# Nanobody design against the helical face of HPr

The nanobody covered a largely helical surface of the phosphocarrier protein HPr from Halanaerobiaceae. This surface combined exposed aromatic rings, several basic side chains and an acidic stretch running into the C-terminal tail.

Target sequence: MKHLQQQVVEIRNKTGIHARSASTLVQKANSFYSEISLVYEGKEADAKSILAVMSLGIDYGREVVVKAEGEDEEFAIKTLTEFINDLEDGE

Starting nanobody: QVQLQESGGGLVQAGGSLRLSCAVSGISIRKLTIYWYRQAPGKQRELVAIIAKSGKLYYADSAKGRFTISRDNTKNTVYLQMDNLKPEDTAVYYCNAARSAYEYWGQGTQVTVSS

The predicted pose of the binder on its target:
Amino acid sequence: MKHLQQQVVEIRNKTGIHARSASTLVQKANSFYSEISLVYEGKEADAKSILAVMSLGIDYGREVVVKAEGEDEEFAIKTLTEFINDLEDGE
Amino acid sequence: QVQLQESGGGLVQAGGSLRLSCAVSGISIRKLTIYWYRQAPGKQRELVAIIAKSGKLYYADSAKGRFTISRDNTKNTVYLQMDNLKPEDTAVYYCNAARSAYEYWGQGTQVTVSS
Repeated sequence: MKHLQQQVVEIRNKTGIHARSASTLVQKANSFYSEISLVYEGKEADAKSILAVMSLGIDYGREVVVKAEGEDEEFAIKTLTEFINDLEDGE
Repeated sequence: QVQLQESGGGLVQAGGSLRLSCAVSGISIRKLTIYWYRQAPGKQRELVAIIAKSGKLYYADSAKGRFTISRDNTKNTVYLQMDNLKPEDTAVYYCNAARSAYEYWGQGTQVTVSS
């Protein structure tokens, strides 16, 4: 098993990842010891930084890569992927 | 007005068991992903176990083989069965629920494991 883990996730909710969803994602990322980043359209942001995540402008119909490296990297990937896949339209 | 209330914490000897409950009101737990976190004094809050809306289960390495998360849809309650408890499991345990980008927290229940 590689030390670095990553997973591609499609953004299916119309609002994408910003505002509340970015805040909740960042809060969940901060519960892990691993370094975690999001890669979006060639840009990479620290998933534990609200400003970095919001600056990516992750939008509907595109893909984001969730990357993690550290002792809990697999658990982090599964957790954040589950969260993103569970996003719904609306507030 | 979704509310989460944990219960079942207490003092237990090492090797013992406890079952924590997270009772949910205001929404069906079938619509929620439920997370169990814990936080020991002076330590970072850490995720222990997840039961996804789909029913998929995920565990931190520290919990695998000893902790089991489950839910009872008729009681709208999620459980964390903790077996073979160790002093290192001493912490306040919180349930957290997510519906899309919205999240809800319980107030926590103290688990203390004496050697």

All structures and binding outcomes here were computed, and none was measured experimentally. Residues are numbered sequentially along each chain, not by an antibody convention.

Initially, the binder's framework lay over target S31, F32 and Y33. CDR2 followed the target helix bearing F75, K78, T79, E82 and D86, while CDR3 reached from target R20 and K28 to the tail at E88 and E91. Each mutant was made from the template, meaning the best design up to that point.

## The CDR3 tip and the two target helices

The sequence containing Y102E, in CDR3, was predicted to bind more loosely than the starting template. Binder Y102 had rested against target R20 and E91 and hydrogen-bonded to the E91 backbone, whereas glutamate only grazed R20. Losing the ring and placing a negative charge near the acidic tail may both have contributed. The substitution was dropped.

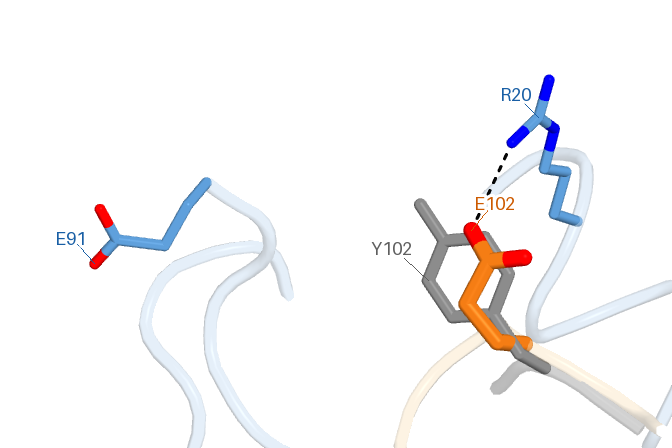
Y102E beside target R20 and E91, with the old side chain in gray, the new one in orange and target residues in blue. Each close-up shows one of several predicted models, with close polar atoms joined by dashes; the description keeps to bonds found in a majority of the models.

Y35E, in CDR1, was predicted to be strongly detrimental relative to the template. The tyrosine had lain against target K28, and glutamate formed a salt bridge with that lysine. However, binder N96 and E103 lost their own bonds to K28, and binder K53 lost its bridge to target D86. The new charge pair apparently disrupted a more valuable arrangement, so Y35 stayed.

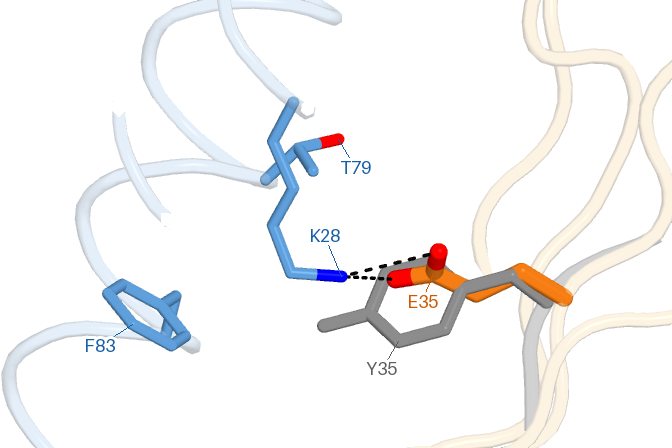
Y35E with target K28, T79 and F83.

Carrying Y58V in CDR2, the binder was expected to bind far worse than the template. Valine still met target F75 and K78 but could not reproduce the tyrosine's hydrogen bond to E82. Nearby contacts rearranged, including a new salt bridge from binder K56 to target E82, without making up the loss. This suggested that position 58 needed length and a polar end, and valine was rejected.

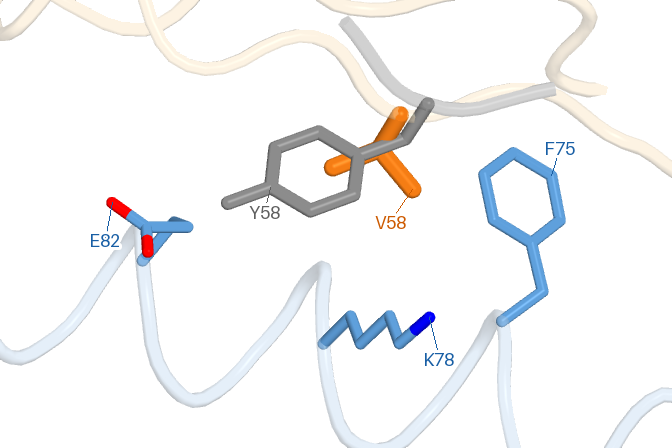
Y58V with target F75, K78 and E82.

Together, I50S and Y59E in CDR2 and A101T and Y102R in CDR3 seemed unfavorable to predicted binding. Serine gave up the nonpolar contact of binder I50 with target F75 and T79, while position 59 remained marginal. Binder T101 kept target R20 but lost S21 and the hydrogen bond to T24, and binder R102 brought a like charge close to R20. No single substitution could be blamed, and the template was unchanged.

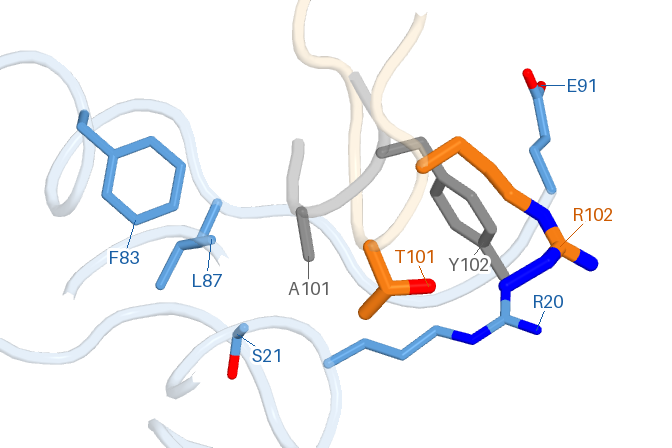
A101T and Y102R with target R20, S21, F83, L87 and E91.

The sequence containing Y102R alone was predicted to bind more tightly than the template. Arginine replaced the tyrosine's contacts with a salt bridge to target E91, which plausibly outweighed repulsion from target R20. That bridge had been absent in the preceding mutant, showing how a useful substitution can be masked by its companions. Y102R entered the template.

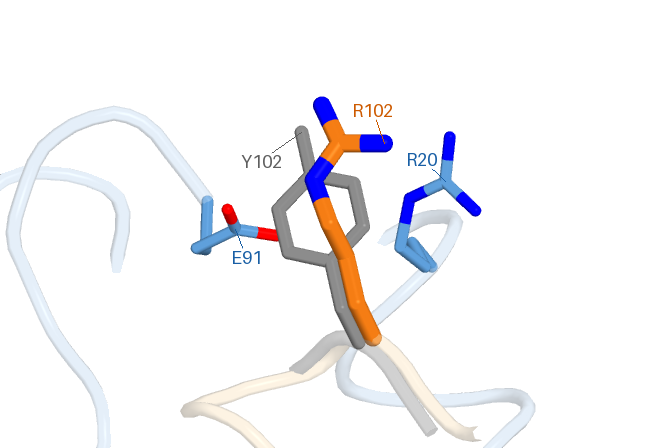
Y102R with target R20 and E91.

## The F75–E82 patch and the acidic tail

Y58R was computed to be beneficial relative to the new template. Arginine preserved the contacts with target F75 and K78 and turned the hydrogen bond to E82 into a salt bridge. Its long aliphatic stem and charged end probably suited a spot where nonpolar surface adjoined a carboxylate. Elsewhere, binder W105 gained contact with target Q27, while binder L47 and A52 lost T79 and E82, respectively. Y58R was carried forward.

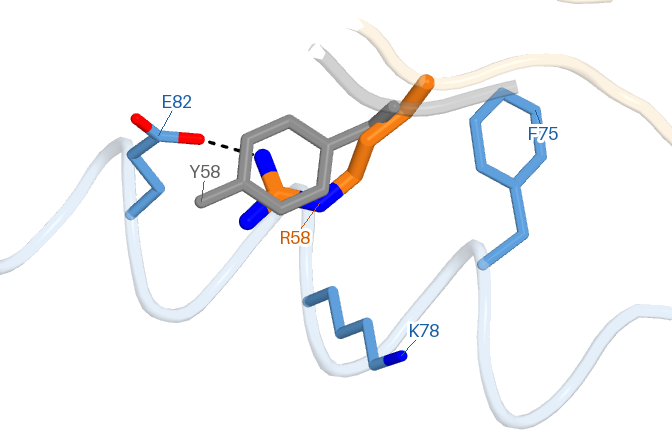
Y58R with target F75, K78 and E82.

With T33R, I50V, R58Q and R99Y spread across its three CDRs, the binder was predicted to bind far worse than the template. Binder R33 reached target F83 and paired with D86, but the salt bridges from binder R58 to target E82 and from binder R99 to target E88 disappeared. Glutamine hydrogen-bonded to target T79 and E82 while losing K78, and the shorter valine no longer reached T79. The combined losses presumably outweighed the gains, and the set was discarded.

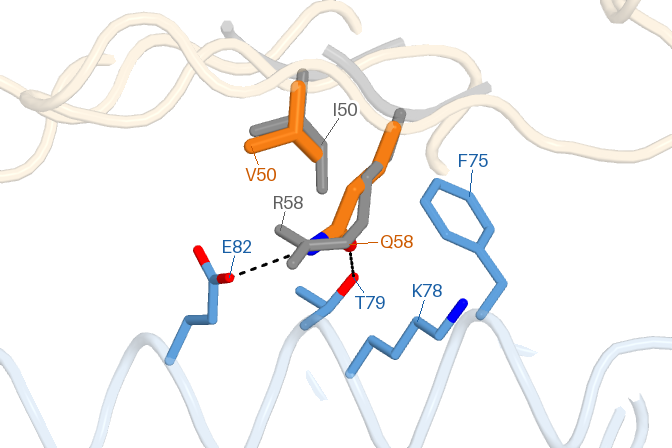
R58Q and I50V with target F75, K78, T79 and E82.

Placed in the template, I50V, R58Y, R99G and S100G appeared unfavorable to modelled binding. Valine again lost target T79, and position 58 reverted to the less favored tyrosine. The CDR3 glycines gave up the bonds to target E88 and only skimmed the tail. They may also have made the loop more flexible, although their effect was not isolated. None of these substitutions was kept.

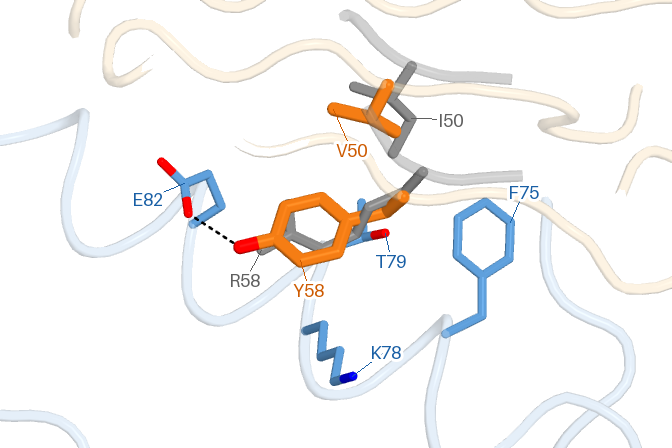
R58Y and I50V with target F75, K78, T79 and E82.

## The CDR1 and CDR2 margins and the CDR3 loop

The sequence containing I34M, in CDR1, bound with essentially unchanged tightness in the prediction. Neither side chain made a lasting contact with the target, consistent with a position that usually points into the nanobody core. An added contact between binder E103 and target Q27 brought no evident benefit, and I34 was retained.

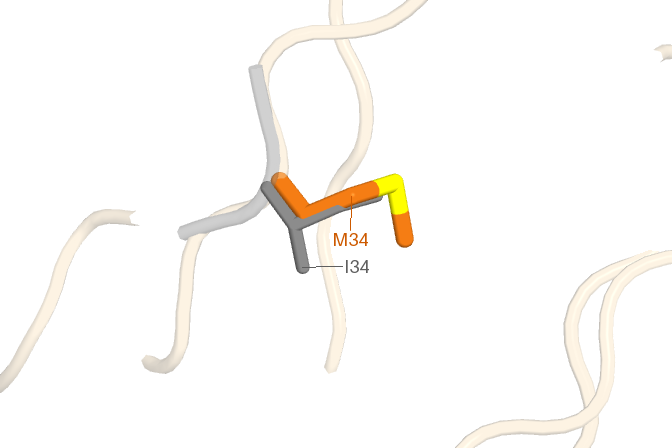
I34M, with no target residue near enough to be drawn.

R102E was predicted to be detrimental relative to the template. Glutamate turned the like-charge encounter with target R20 into a salt bridge, but it abandoned E91. Binder S100 and A101 also lost target E91, and binder R99 lost its bridge to E88. Glutamate had now fared worse than both tyrosine and arginine here, suggesting that engaging the tail mattered more than pairing with R20. The template kept R102.

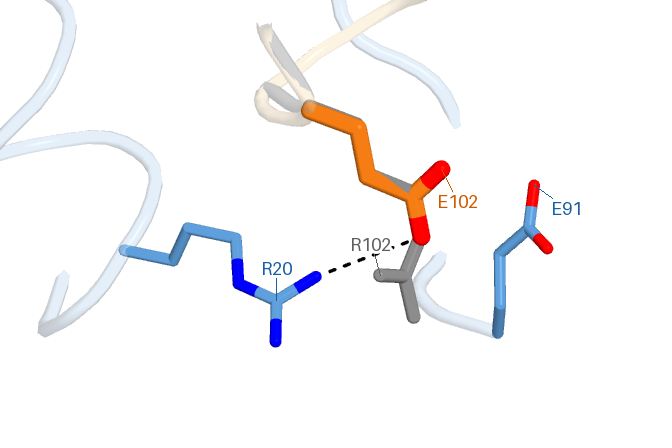
R102E with target R20 and E91.

Carrying A52L in CDR2, the binder was expected to bind much like the template. Alanine had made no consistent contact, and the larger leucine only brushed target E82. Binder K53 regained its salt bridge to target D86 while binder R99 lost its bridge to E88, perhaps an even exchange. This mutant was not adopted.

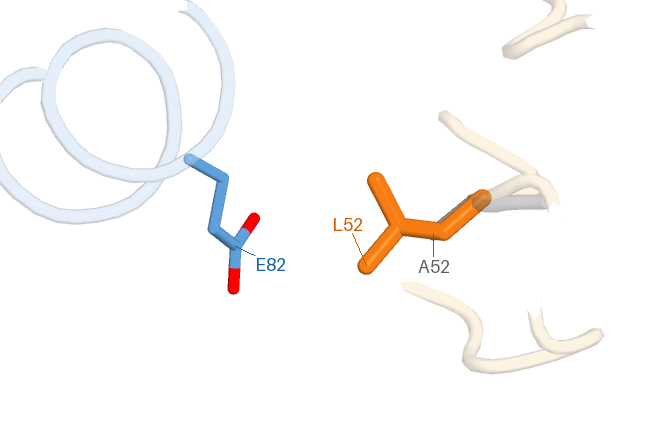
A52L with target E82.

The combination of R58K, S100G, A101L and R102N seemed highly unfavorable to predicted binding. Lysine remained against target F75 and K78 but did not bridge to E82, so a positive charge did not guarantee that pairing. Glycine exchanged the serine's tail contacts for a backbone hydrogen bond to target D86. Leucine lost the alanine's close fit and its backbone bond to target T24, possibly through excess bulk, and asparagine lost the bridge to E91. The individual costs could not be separated, and the template stood.

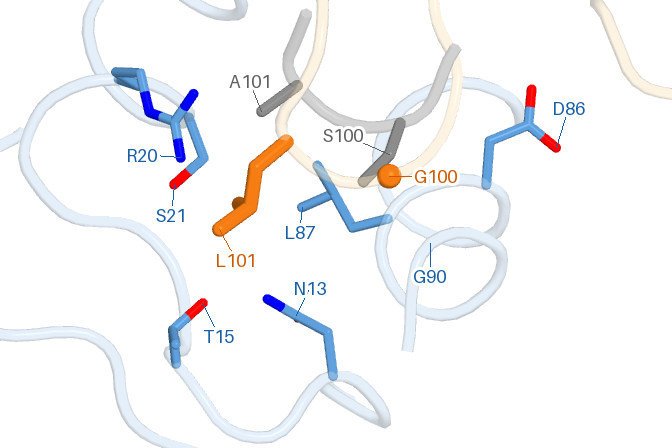
A101L and S100G with target N13, T15, R20, S21, D86, L87 and G90.

The sequence containing R30S, in CDR1, was computed to bind about as tightly as the template. Neither residue engaged the target consistently, which probably explained the tolerance. The bridge from binder R99 to target E88 disappeared without an evident penalty, suggesting that it contributed little. R30 was left in place.

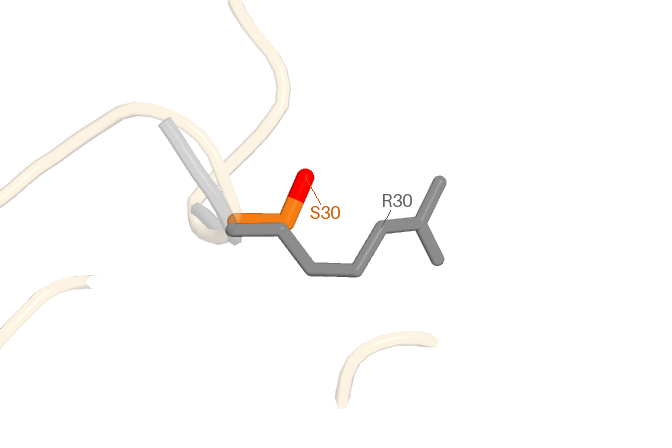
R30S, with no target residue close enough to appear.

I50L, S100V, R102I and E103K were together predicted to be severely detrimental relative to the template. The mutant could not be placed reliably on the target, so its contacts offered no explanation. In the template, binder E103 had bonded to target Q27 and K28, and a lysine there might be repelled by K28. The other substitutions reshaped the side chain facing target F75 and removed polar groups facing the tail. Any of these could have mattered, and all were dropped.

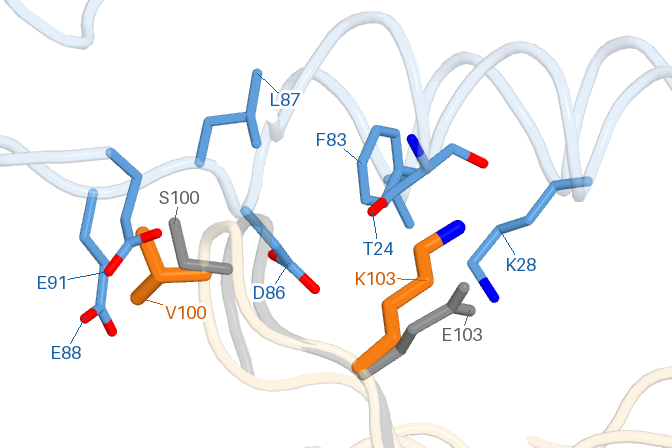
S100V and E103K, laid onto the template's pose, with target T24, K28, F83, D86, L87, E88 and E91.

## The helix end at E82, F83 and D86

Carrying K31L and T33N in CDR1, A52L in CDR2 and A98V in CDR3, the binder was predicted to bind better than the template. Asparagine hydrogen-bonded to target D86, which threonine had only grazed. Binder L52 settled against target E82, and binder V98 met the target F83 ring, whereas alanine had merely brushed K28. Position 31 made no steady contact before or after. Binder Y37 and K53 also gained bonds to target K28 and D86, respectively, although some tail contacts were lost. Since A52L alone had been neutral, the gain probably required one or more of its companions. All four entered the template.

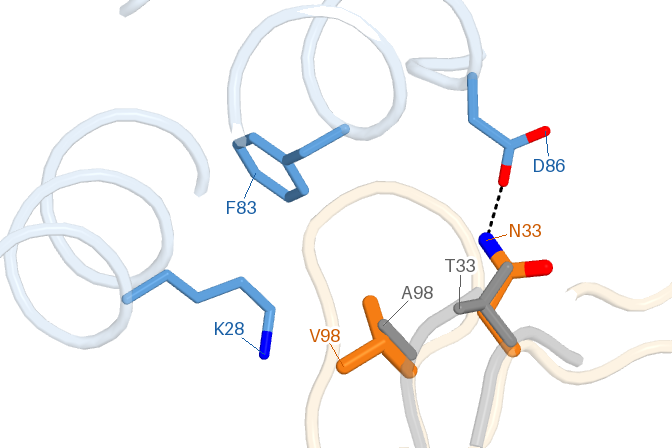
A98V and T33N with target K28, F83 and D86.

L52K, placed in that template, seemed inconsequential for predicted binding. Lysine replaced the leucine's contact at target E82 with salt bridges to both E82 and D86, but neighboring binder K53 lost its own bridge to D86. One lysine may largely have taken over the other's role. L52 was retained.

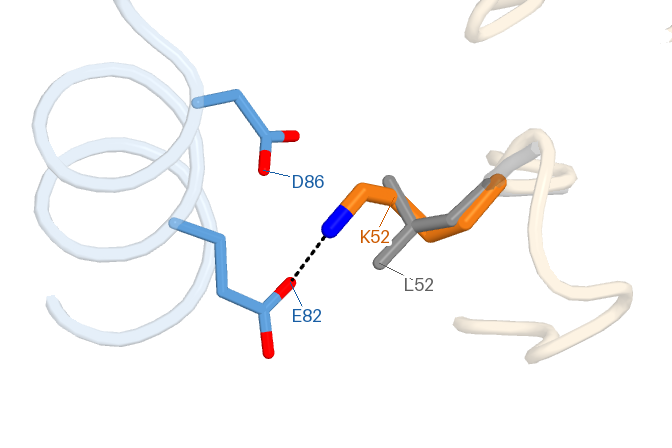
L52K with target E82 and D86.

## The whole interface

The best design carried K31L, T33N, A52L, Y58R, A98V and Y102R. Its interface was modelled with confidence, and it was predicted to bind far better than the starting nanobody.

Final sequence: QVQLQESGGGLVQAGGSLRLSCAVSGISIRLLNIYWYRQAPGKQRELVAIILKSGKLRYADSAKGRFTISRDNTKNTVYLQMDNLKPEDTAVYYCNAVRSAREYWGQGTQVTVSS

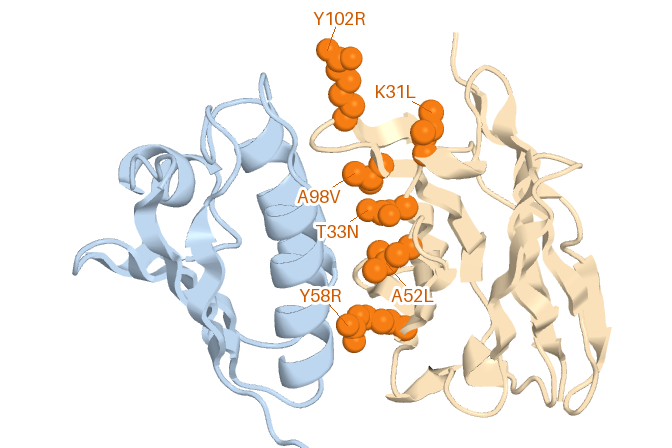
The final complex, with the target in pale blue, the binder in pale orange and the side chains that differ from the start as orange spheres.

The predictions most clearly favored arginine at binder positions 58 and 102, each supported by a single substitution. R58 lay along target F75 and K78 and paired with E82. R102 bridged to target E91 when introduced, although the final model showed it only against R20, leaving the reason for its advantage less certain.

Around these, the favored binder kept Y35 against target K28, with Y37 and N96 as hydrogen-bond partners for that lysine and E103 bonded to target Q27. Nonpolar binder residues L47, I50 and A60 covered target F75, while the small S100 and A101 fitted against the tail and the R20–T24 stretch. Asparagine at 33, leucine at 52 and valine at 98 suited target D86, E82 and F83, though they were favored only as part of a group.

The predictions argued against glutamate at binder positions 35 and 102 and against valine at 58. With less certainty, because the substitutions came in combinations, they also disfavored shrinking I50, placing glycines at 99 and 100, enlarging A101 and reversing the charge of E103. Overall, they favored new salt bridges that added to the surrounding contacts over those that displaced existing partners.